# Side-chain swaps in a minibinder for a virion structural protein

The target is a virion structural protein from Caudoviricetes.

Target sequence: MAAVALNTFKTIRHNLTNSTVGIYTAPIGVASIIVSAQIANISTGNTTYLATFSHFRTEGGQFDLIKDGGIPVKDALSPLTGRLVLETDDEIRVSSNENGVLQITMSVLETAKG

Starting binder sequence: MDEEDELFEQFEKQQNENFDEMMEEAEKKAKKKGLDEKDAMEVMDKMIDKMRKQAQKAEKEYMKELRRRAES

Structure prediction before any mutation:
Amino acid sequence: MAAVALNTFKTIRHNLTNSTVGIYTAPIGVASIIVSAQIANISTGNTTYLATFSHFRTEGGQFDLIKDGGIPVKDALSPLTGRLVLETDDEIRVSSNENGVLQITMSVLETAKG
Amino acid sequence: MDEEDELFEQFEKQQNENFDEMMEEAEKKAKKKGLDEKDAMEVMDKMIDKMRKQAQKAEKEYMKELRRRAES
């Protein structure tokens, strides 16, 4: 009976690779809201690297929200202009054109579905 | 590598504490407006916007500090 509206806030970090990797999968039983994401060039050189930030849904496949977005050194890219609501089993995927040079930080709010 | 993990853990803990406080505030405001689902959703929507702005700022500071330590 006690409606446990469990609100869980998660902060995720991940190093991007040149392979597409799922970094977050929306769990069953919660509404997942991607509050913010930022992809930073953490390399020490002067090279701009490319990031791809994507939404995946089993029936619809992968949709790139940012494809090959360039991130100069000492800079970062915010791939979302607002929140992104995920359905169960939706996945956030990332990739870059080079290993170990870009890192994503993502803030997720998970609220219980009623 | 261990230093990067510690930096992220500090950032994560601070973010979780900040967002827990923001969520509690939003729940109190929603109760004050009554039980109307529309009003509660509006309070929640505005709080998520605040969370997004705070998260963007904190993420930039974390990434800046991460890069500064790598350069030294």

The structures and binding effects described here are computed predictions, and none has been measured.

## 1. I48H, E59Y and K60H

These three swaps in the binder's second helix are computed to be strongly unfavorable, so the starting design remains the incumbent, the best design so far. In that design, Ile48 rests against target Arg83 and Leu109, Glu59 hydrogen-bonds to target Ser36 and Ser107, and Lys60 grazes target Gln38. The candidate cannot be placed reliably on the target. Three new rings may be hard to accommodate, but no single swap can be blamed.

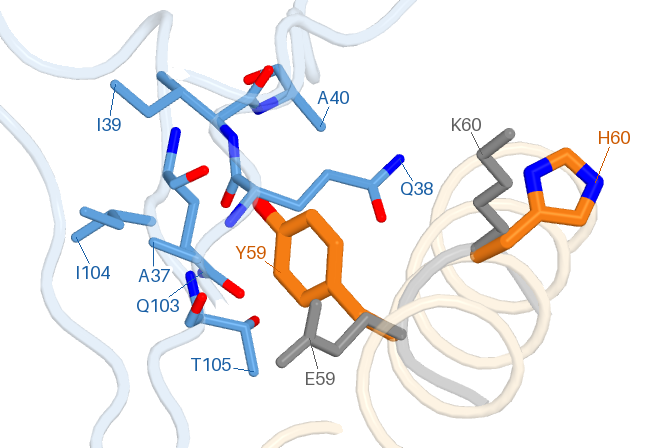
E59Y and K60H are overlaid on the earlier pose near target Gln38, Ala40 and Thr105, with old side chains gray, new ones orange and target residues blue. Each close-up shows one of several predicted models, with close polar atoms joined by dashes; the description keeps to bonds found in a majority of the models.

## 2. R69L

R69L, late in the second helix, is computed to be favorable and is carried forward. Neither arginine nor leucine makes a lasting contact with the target here. Elsewhere, binder Phe19 gains contact with target Asn7 and Leu109, while binder Glu12 loses target Thr11. The benefit is presumably indirect, perhaps a small change in how the helices sit.

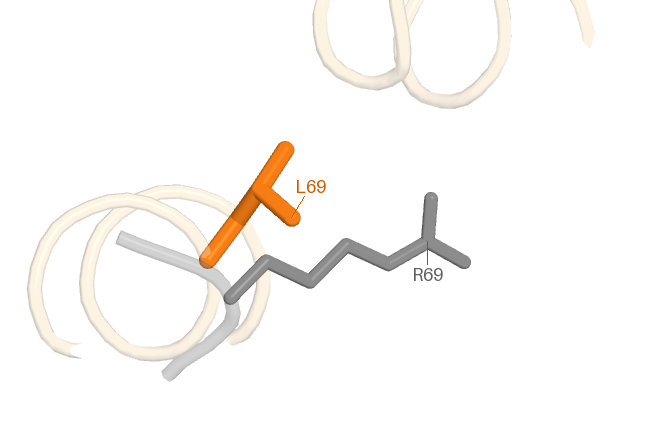
R69L is shown with no target residue near enough to draw.

## 3. R52L, L66I and E71M

The combined effect of these second-helix swaps is computed to be strongly unfavorable. In the incumbent, Arg52 hydrogen-bonds to the target backbone at Val35, Leu80, Thr81 and Gly82. Binder Leu66 lies against target Ile42 and Gln103, and Glu71 only brushes target Thr44 and Lys74. No dependable binding arrangement emerges for the candidate. Leucine cannot supply arginine's side-chain hydrogen bonds, which makes R52L a suspect, although this candidate does not isolate it.

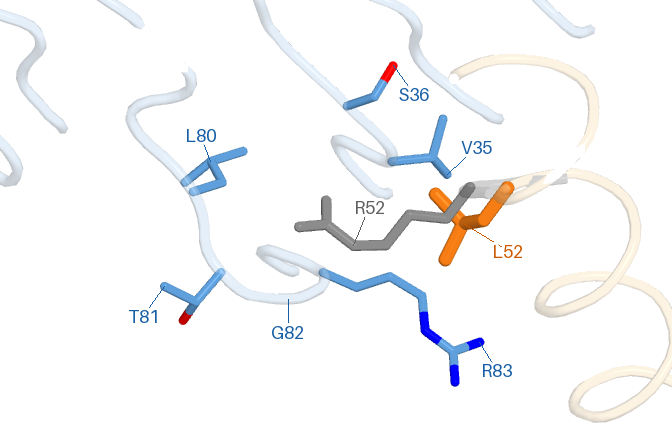
R52L is shown beside target Val35, Ser36 and Leu80 through Arg83.

## 4. A55D

On its own, A55D is computed to be strongly unfavorable. Binder Ala55, in the second helix, sits just within reach of the target's strand residues Val35, Ser36 and Ser107. With aspartate there, the model finds no convincing placement for the binder. A likely reason is that a charged group in this confined space must give up water, a cost that alanine's methyl group avoids.

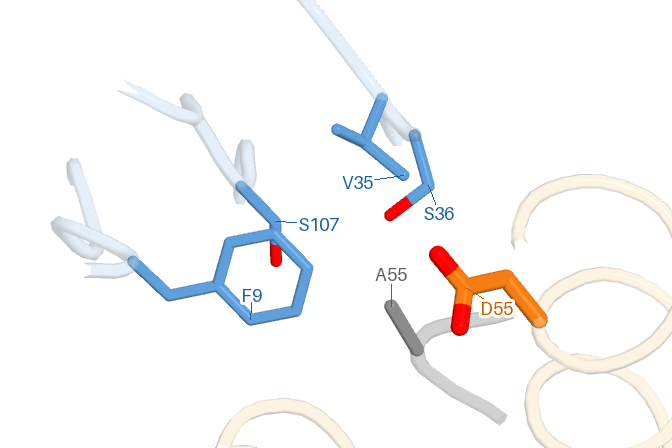
A55D is shown with target Phe9, Val35, Ser36 and Ser107.

## 5. F11H, F19Y and I48Y

This candidate is computed to be unfavorable relative to the incumbent. On the binder's first helix, Phe11 lies against target Thr11 and Thr105, which the smaller, more polar histidine only skims. Tyr19 keeps the contacts of Phe19 with target Phe9 and Leu109 but loses Asn7.

On the second helix, Tyr48 adds target Ile33 to the partners of Ile48, while binder Asp45 loses its backbone hydrogen bond to target Arg83. Looser packing along the first helix could explain the result, though the three effects cannot be separated.

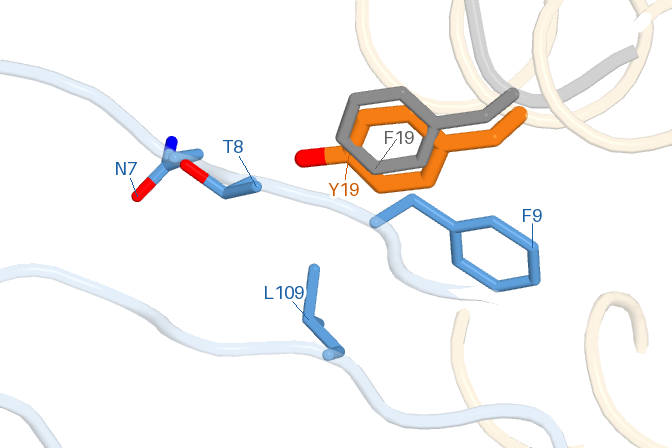
F19Y is shown near target Asn7, Phe9 and Leu109.

## 6. E27D

Shortening this acidic side chain in the first helix is computed to be roughly neutral, and the incumbent stays. Binder Glu27 has no persistent partner on the target, whereas Asp27 touches target Ala3. The charge is preserved, and the added contact near the target's amino terminus apparently contributes little.

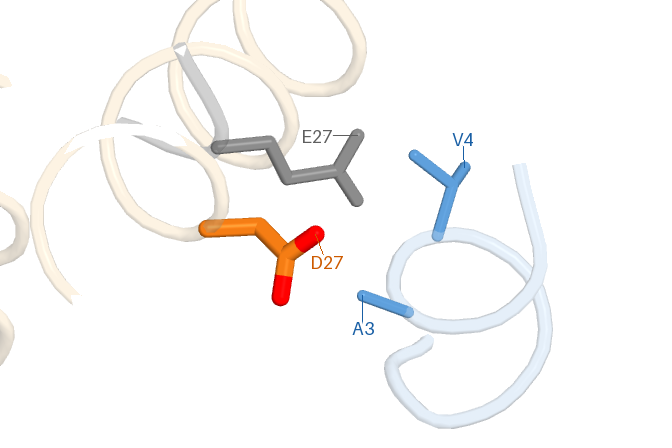
E27D is shown beside target Ala3 and Val4.

## 7. E27Y, M44L and Q56G

Together, these swaps are computed to be strongly unfavorable. Binder Glu27 and Met44 have no stable target contacts in the incumbent, and Gln56 only just reaches target Ser36. Even so, the candidate's position on the target becomes uncertain, which the old contacts do little to explain. Glycine tends to destabilize helices, so Q56G may loosen the second helix, but the other swaps could also contribute.

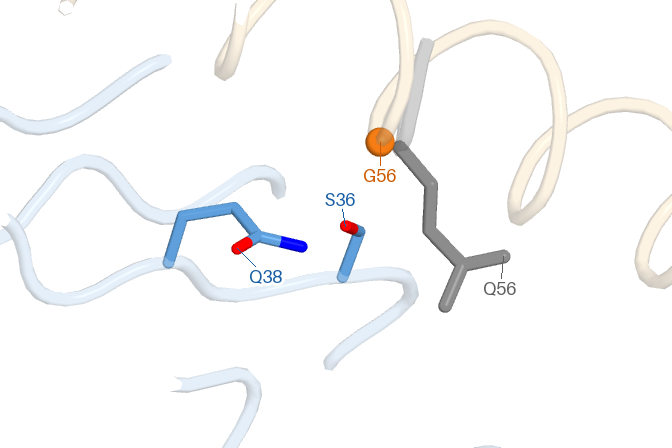
Q56G is shown near target Ser36 and Gln38.

## 8. F19H

F19H is computed to be unfavorable. In the incumbent, this first-helix phenylalanine spans target Asn7, Phe9 and Leu109, while histidine retains only Phe9. The largely hydrophobic patch seems to prefer a broad, nonpolar ring. That reading also fits candidate 5, in which the more polar Tyr19 loses part of the same patch.

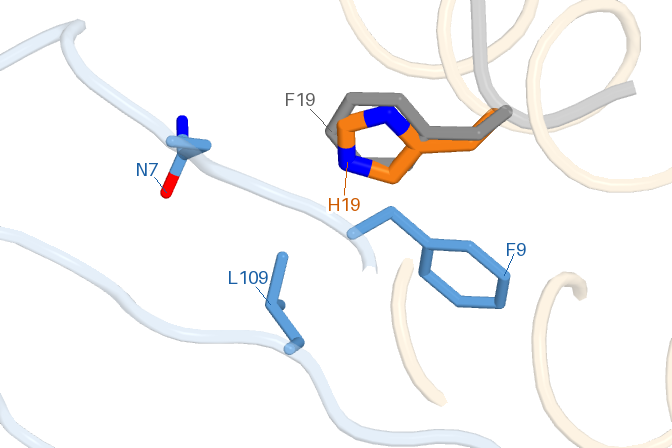
F19H is shown with target Asn7, Phe9 and Leu109.

## 9. R52M, E59L and K60R

The result of these three second-helix swaps is computed to be strongly unfavorable. Methionine cannot reproduce the hydrogen bonds from binder Arg52 to the target backbone, and leucine cannot make those from binder Glu59 to target Ser36 and Ser107. K60R preserves the positive charge beside target Gln38. The candidate has no trustworthy modelled placement. It shares the loss of Arg52 with candidate 3, again alongside other changes.

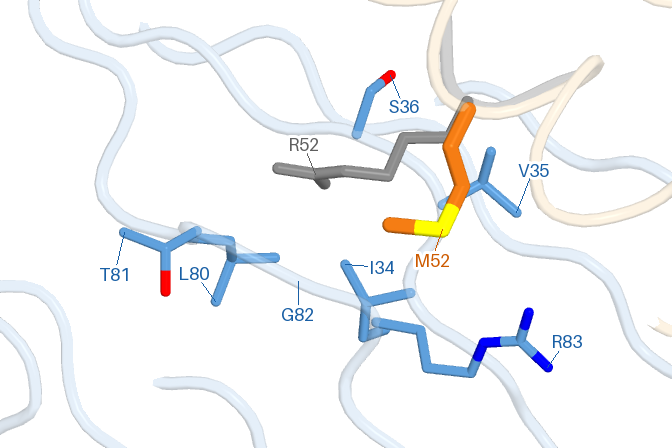
R52M is shown among target Val35, Ser36 and Leu80 through Arg83.

## 10. D5W

Near the start of the first helix, D5W is computed to be unfavorable. Binder Asp5 forms a salt bridge with target Arg13, and the bulky, uncharged tryptophan leaves the binding arrangement unresolved. Tryptophan can stack against arginine in other settings, but the charge pair appears to suit this site better.

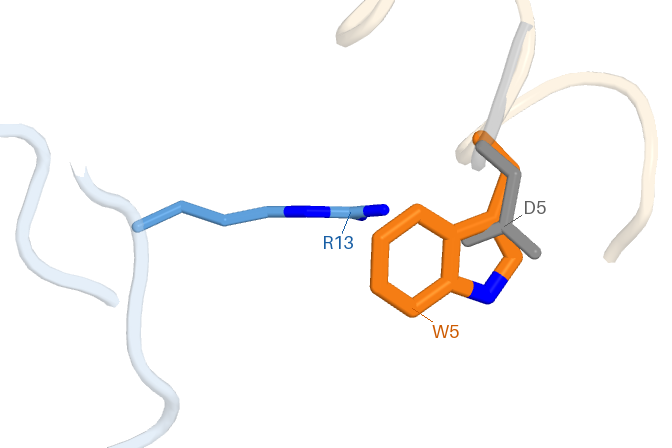
D5W is overlaid on the earlier pose beside target Arg13.

## 11. A30L

A30L is computed to be favorable, and it joins R69L in the new incumbent. Neither alanine nor leucine at this first-helix position contacts the target consistently, so the interface does not explain the gain. The larger hydrophobic side chain might improve packing between the binder's own helices.

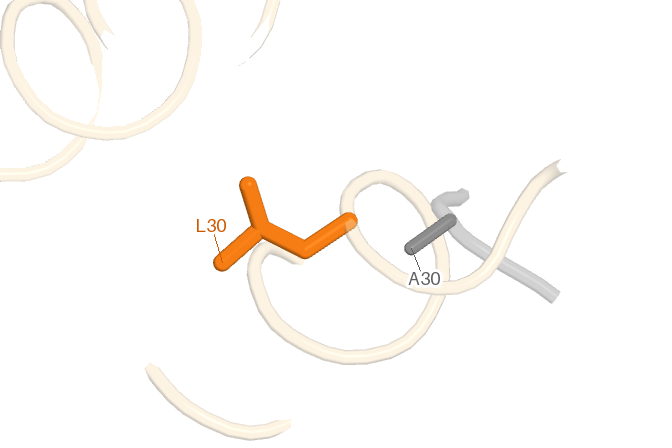
A30L is shown with no target residue within drawing range.

## 12. D20E, E59M and M63N

This combination is computed to be favorable, and all three swaps pass into the incumbent. On the first helix, the longer Glu20 reaches target Phe9, where Asp20 has no steady contact. On the second, Met59 gives up glutamate's hydrogen bonds but lies across target Ser36, Ala37, Gln38, Thr105, Met106 and Ser107. Asn63 keeps the contact of Met63 with target Ala40, loses Thr105 and forms a hydrogen bond to Gln38.

Nearby, binder Met23 gains target Phe9 as binder Gln15 loses it. Binder Phe19 shifts from target Asn7 and Leu109 toward Ser107, and binder Glu12 regains target Thr11.

Flexible methionine may fit the strand surface better than the tyrosine or leucine tried at position 59. All three are tested only in combinations, however, so the credit belongs to this group of swaps.

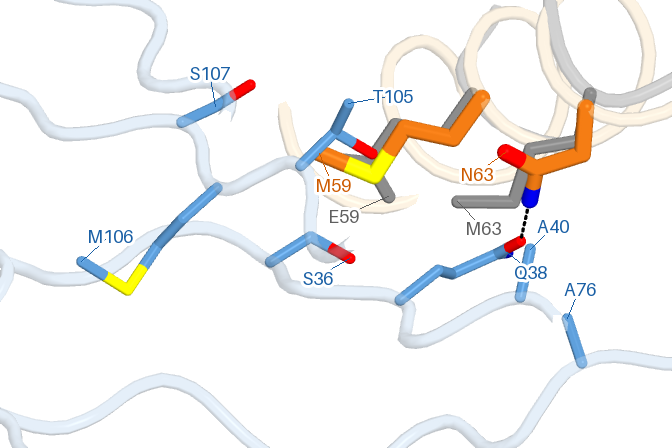
E59M and M63N are shown with target Ser36, Gln38, Ala40, Thr105, Met106 and Ser107.

## 13. A55D

Applied to the current incumbent, A55D is computed to be unfavorable, though less severely than in candidate 4. Where binder Ala55 makes only glancing contact, Asp55 now hydrogen-bonds to target Ser36 and Ser107. Binder Phe19 and Ile48 gain target Leu109, but binder Glu12, Phe19 and Glu20 lose target Thr11, Ser107 and Phe9, respectively.

The new hydrogen bonds probably fail to repay the cost of burying a charge. The penalty may be milder because the binder's nearby Glu59, also negative, has been replaced.

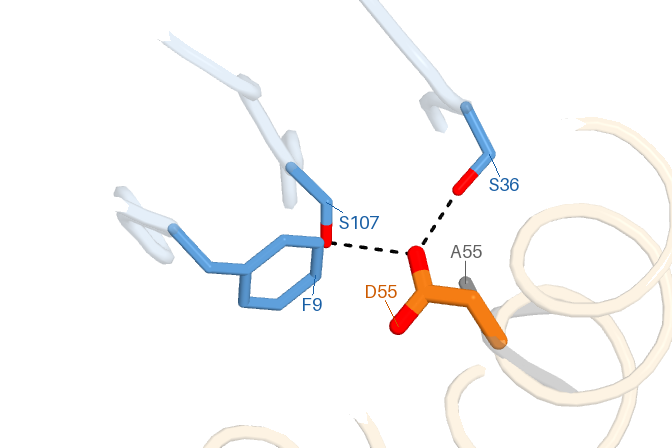
A55D is shown beside target Phe9, Ser36 and Ser107.

## 14. E6K, F8Y and R67I

The net effect of these swaps is computed to be about neutral, so none is kept. Binder position 6 stays clear of the target with either charge, and Ile67 touches target Lys74 as Arg67 does. On the first helix, Phe8 covers target Thr11, Ile12 and Arg13. Tyr8 stays against the latter two and adds hydrogen bonds to Thr11 and the backbone of Thr11 and Ile12.

Other contacts shift: binder Gln15 gains target Phe9 and Thr11, for example, while binder Phe11 loses target Thr105. Gains and losses may simply cancel.

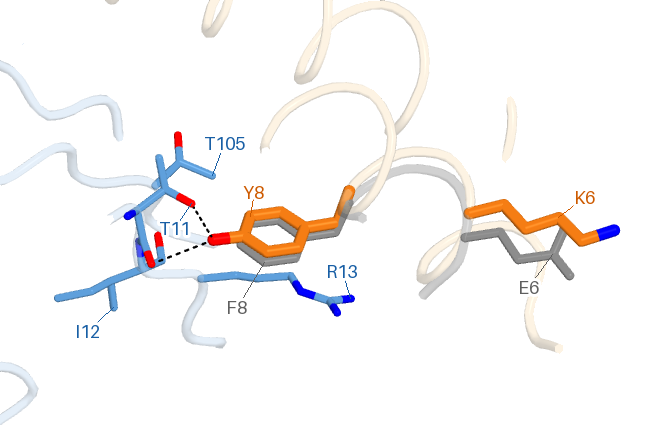
F8Y and E6K are shown with target Thr11, Ile12, Arg13 and Thr105.

## 15. K60S

K60S is computed to make essentially no difference, and the incumbent stands. Binder Lys60 lightly touches target Gln38, whereas serine hydrogen-bonds to it. Binder Gln56 also gains a hydrogen bond to target Ser36, but first-helix contacts with target Phe9, Thr11 and Ser107 are lost. Polar groups can bond to water as well, so new hydrogen bonds need not improve predicted binding.

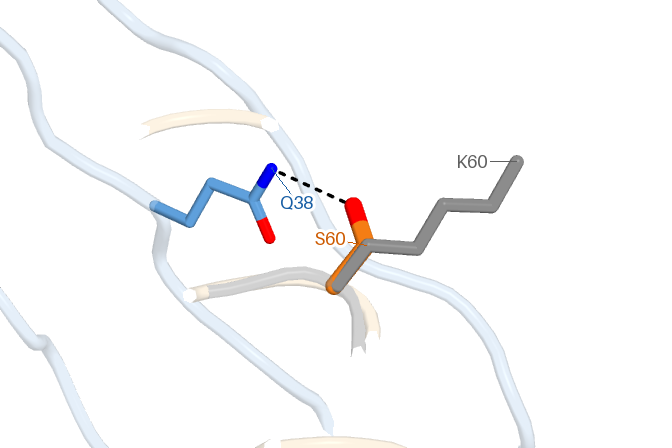
K60S is shown next to target Gln38.

## 16. R52M

Alone, R52M is computed to be strongly unfavorable. Binder Met52 keeps arginine's contacts with target Val35, Gly82 and Arg83, but loses the hydrogen bonds to the backbone of Val35, Thr81 and Gly82. Some first-helix contacts also shift.

Filling the space is apparently insufficient: the target's backbone carbonyls seem to need the hydrogen-bond donors of arginine's guanidinium group. This interpretation also fits candidates 3 and 9, which place nonpolar residues here.

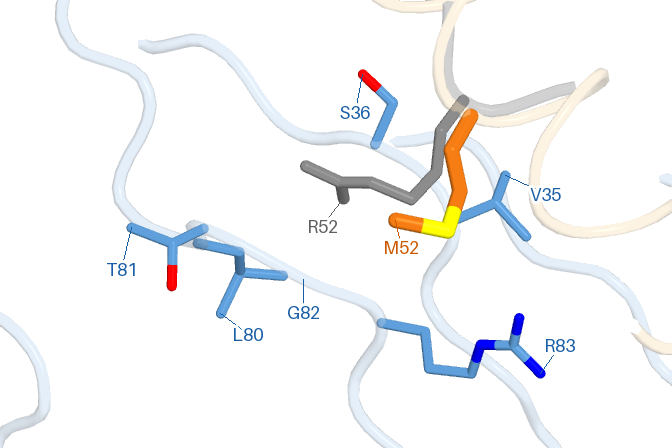
R52M is shown with target Val35, Ser36, Leu80, Thr81, Gly82 and Arg83.

## What the predictions favor

The best design overall is candidate 12, which carries D20E, A30L, E59M, M63N and R69L and is computed to be far more favorable than the start.

Final binder sequence: MDEEDELFEQFEKQQNENFEEMMEEAEKKLKKKGLDEKDAMEVMDKMIDKMRKQAQKAMKEYNKELRRLAES

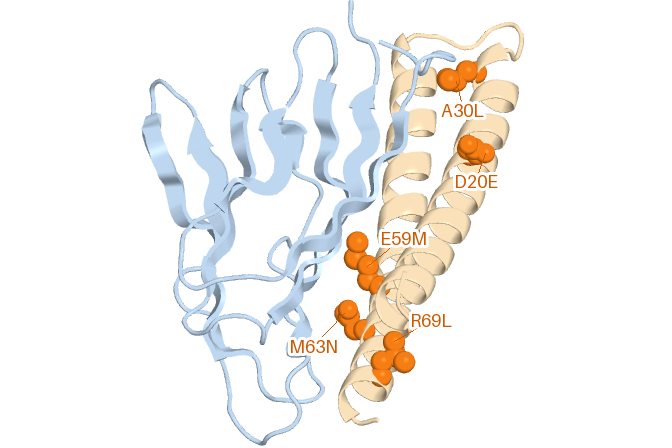
The final complex shows the target in pale blue, the binder in pale orange and the side chains changed from the start as orange spheres.

The predictions favor arginine at binder position 52, bonded to the target backbone at Val35, Thr81 and Gly82. Acidic residues complement the target's arginines: binder Glu4 and Asp5 pair with Arg13, and binder Asp45 and Asp49 with Arg83. Of these acids, only Asp5 is tested directly.

Across the target's strands, the predictions favor mostly nonpolar cover. Binder Phe8 and Phe11 lie over the region around target Thr11, with tyrosine apparently tolerated at position 8, and binder Phe19 and Met23 meet target Phe9. Binder Met59 across target Ser36 to Gln38 and Thr105 to Ser107, Asn63 bonded to target Gln38, and Glu20 against target Phe9 are supported as a set. Leucines at binder positions 30 and 69 appear to help without touching the target.

The changes to avoid in the binder are a nonpolar residue at 52, aspartate in place of the small Ala55, histidine at 19 and tryptophan at 5. Extra hydrogen bonds alone do not ensure better predicted binding to this target.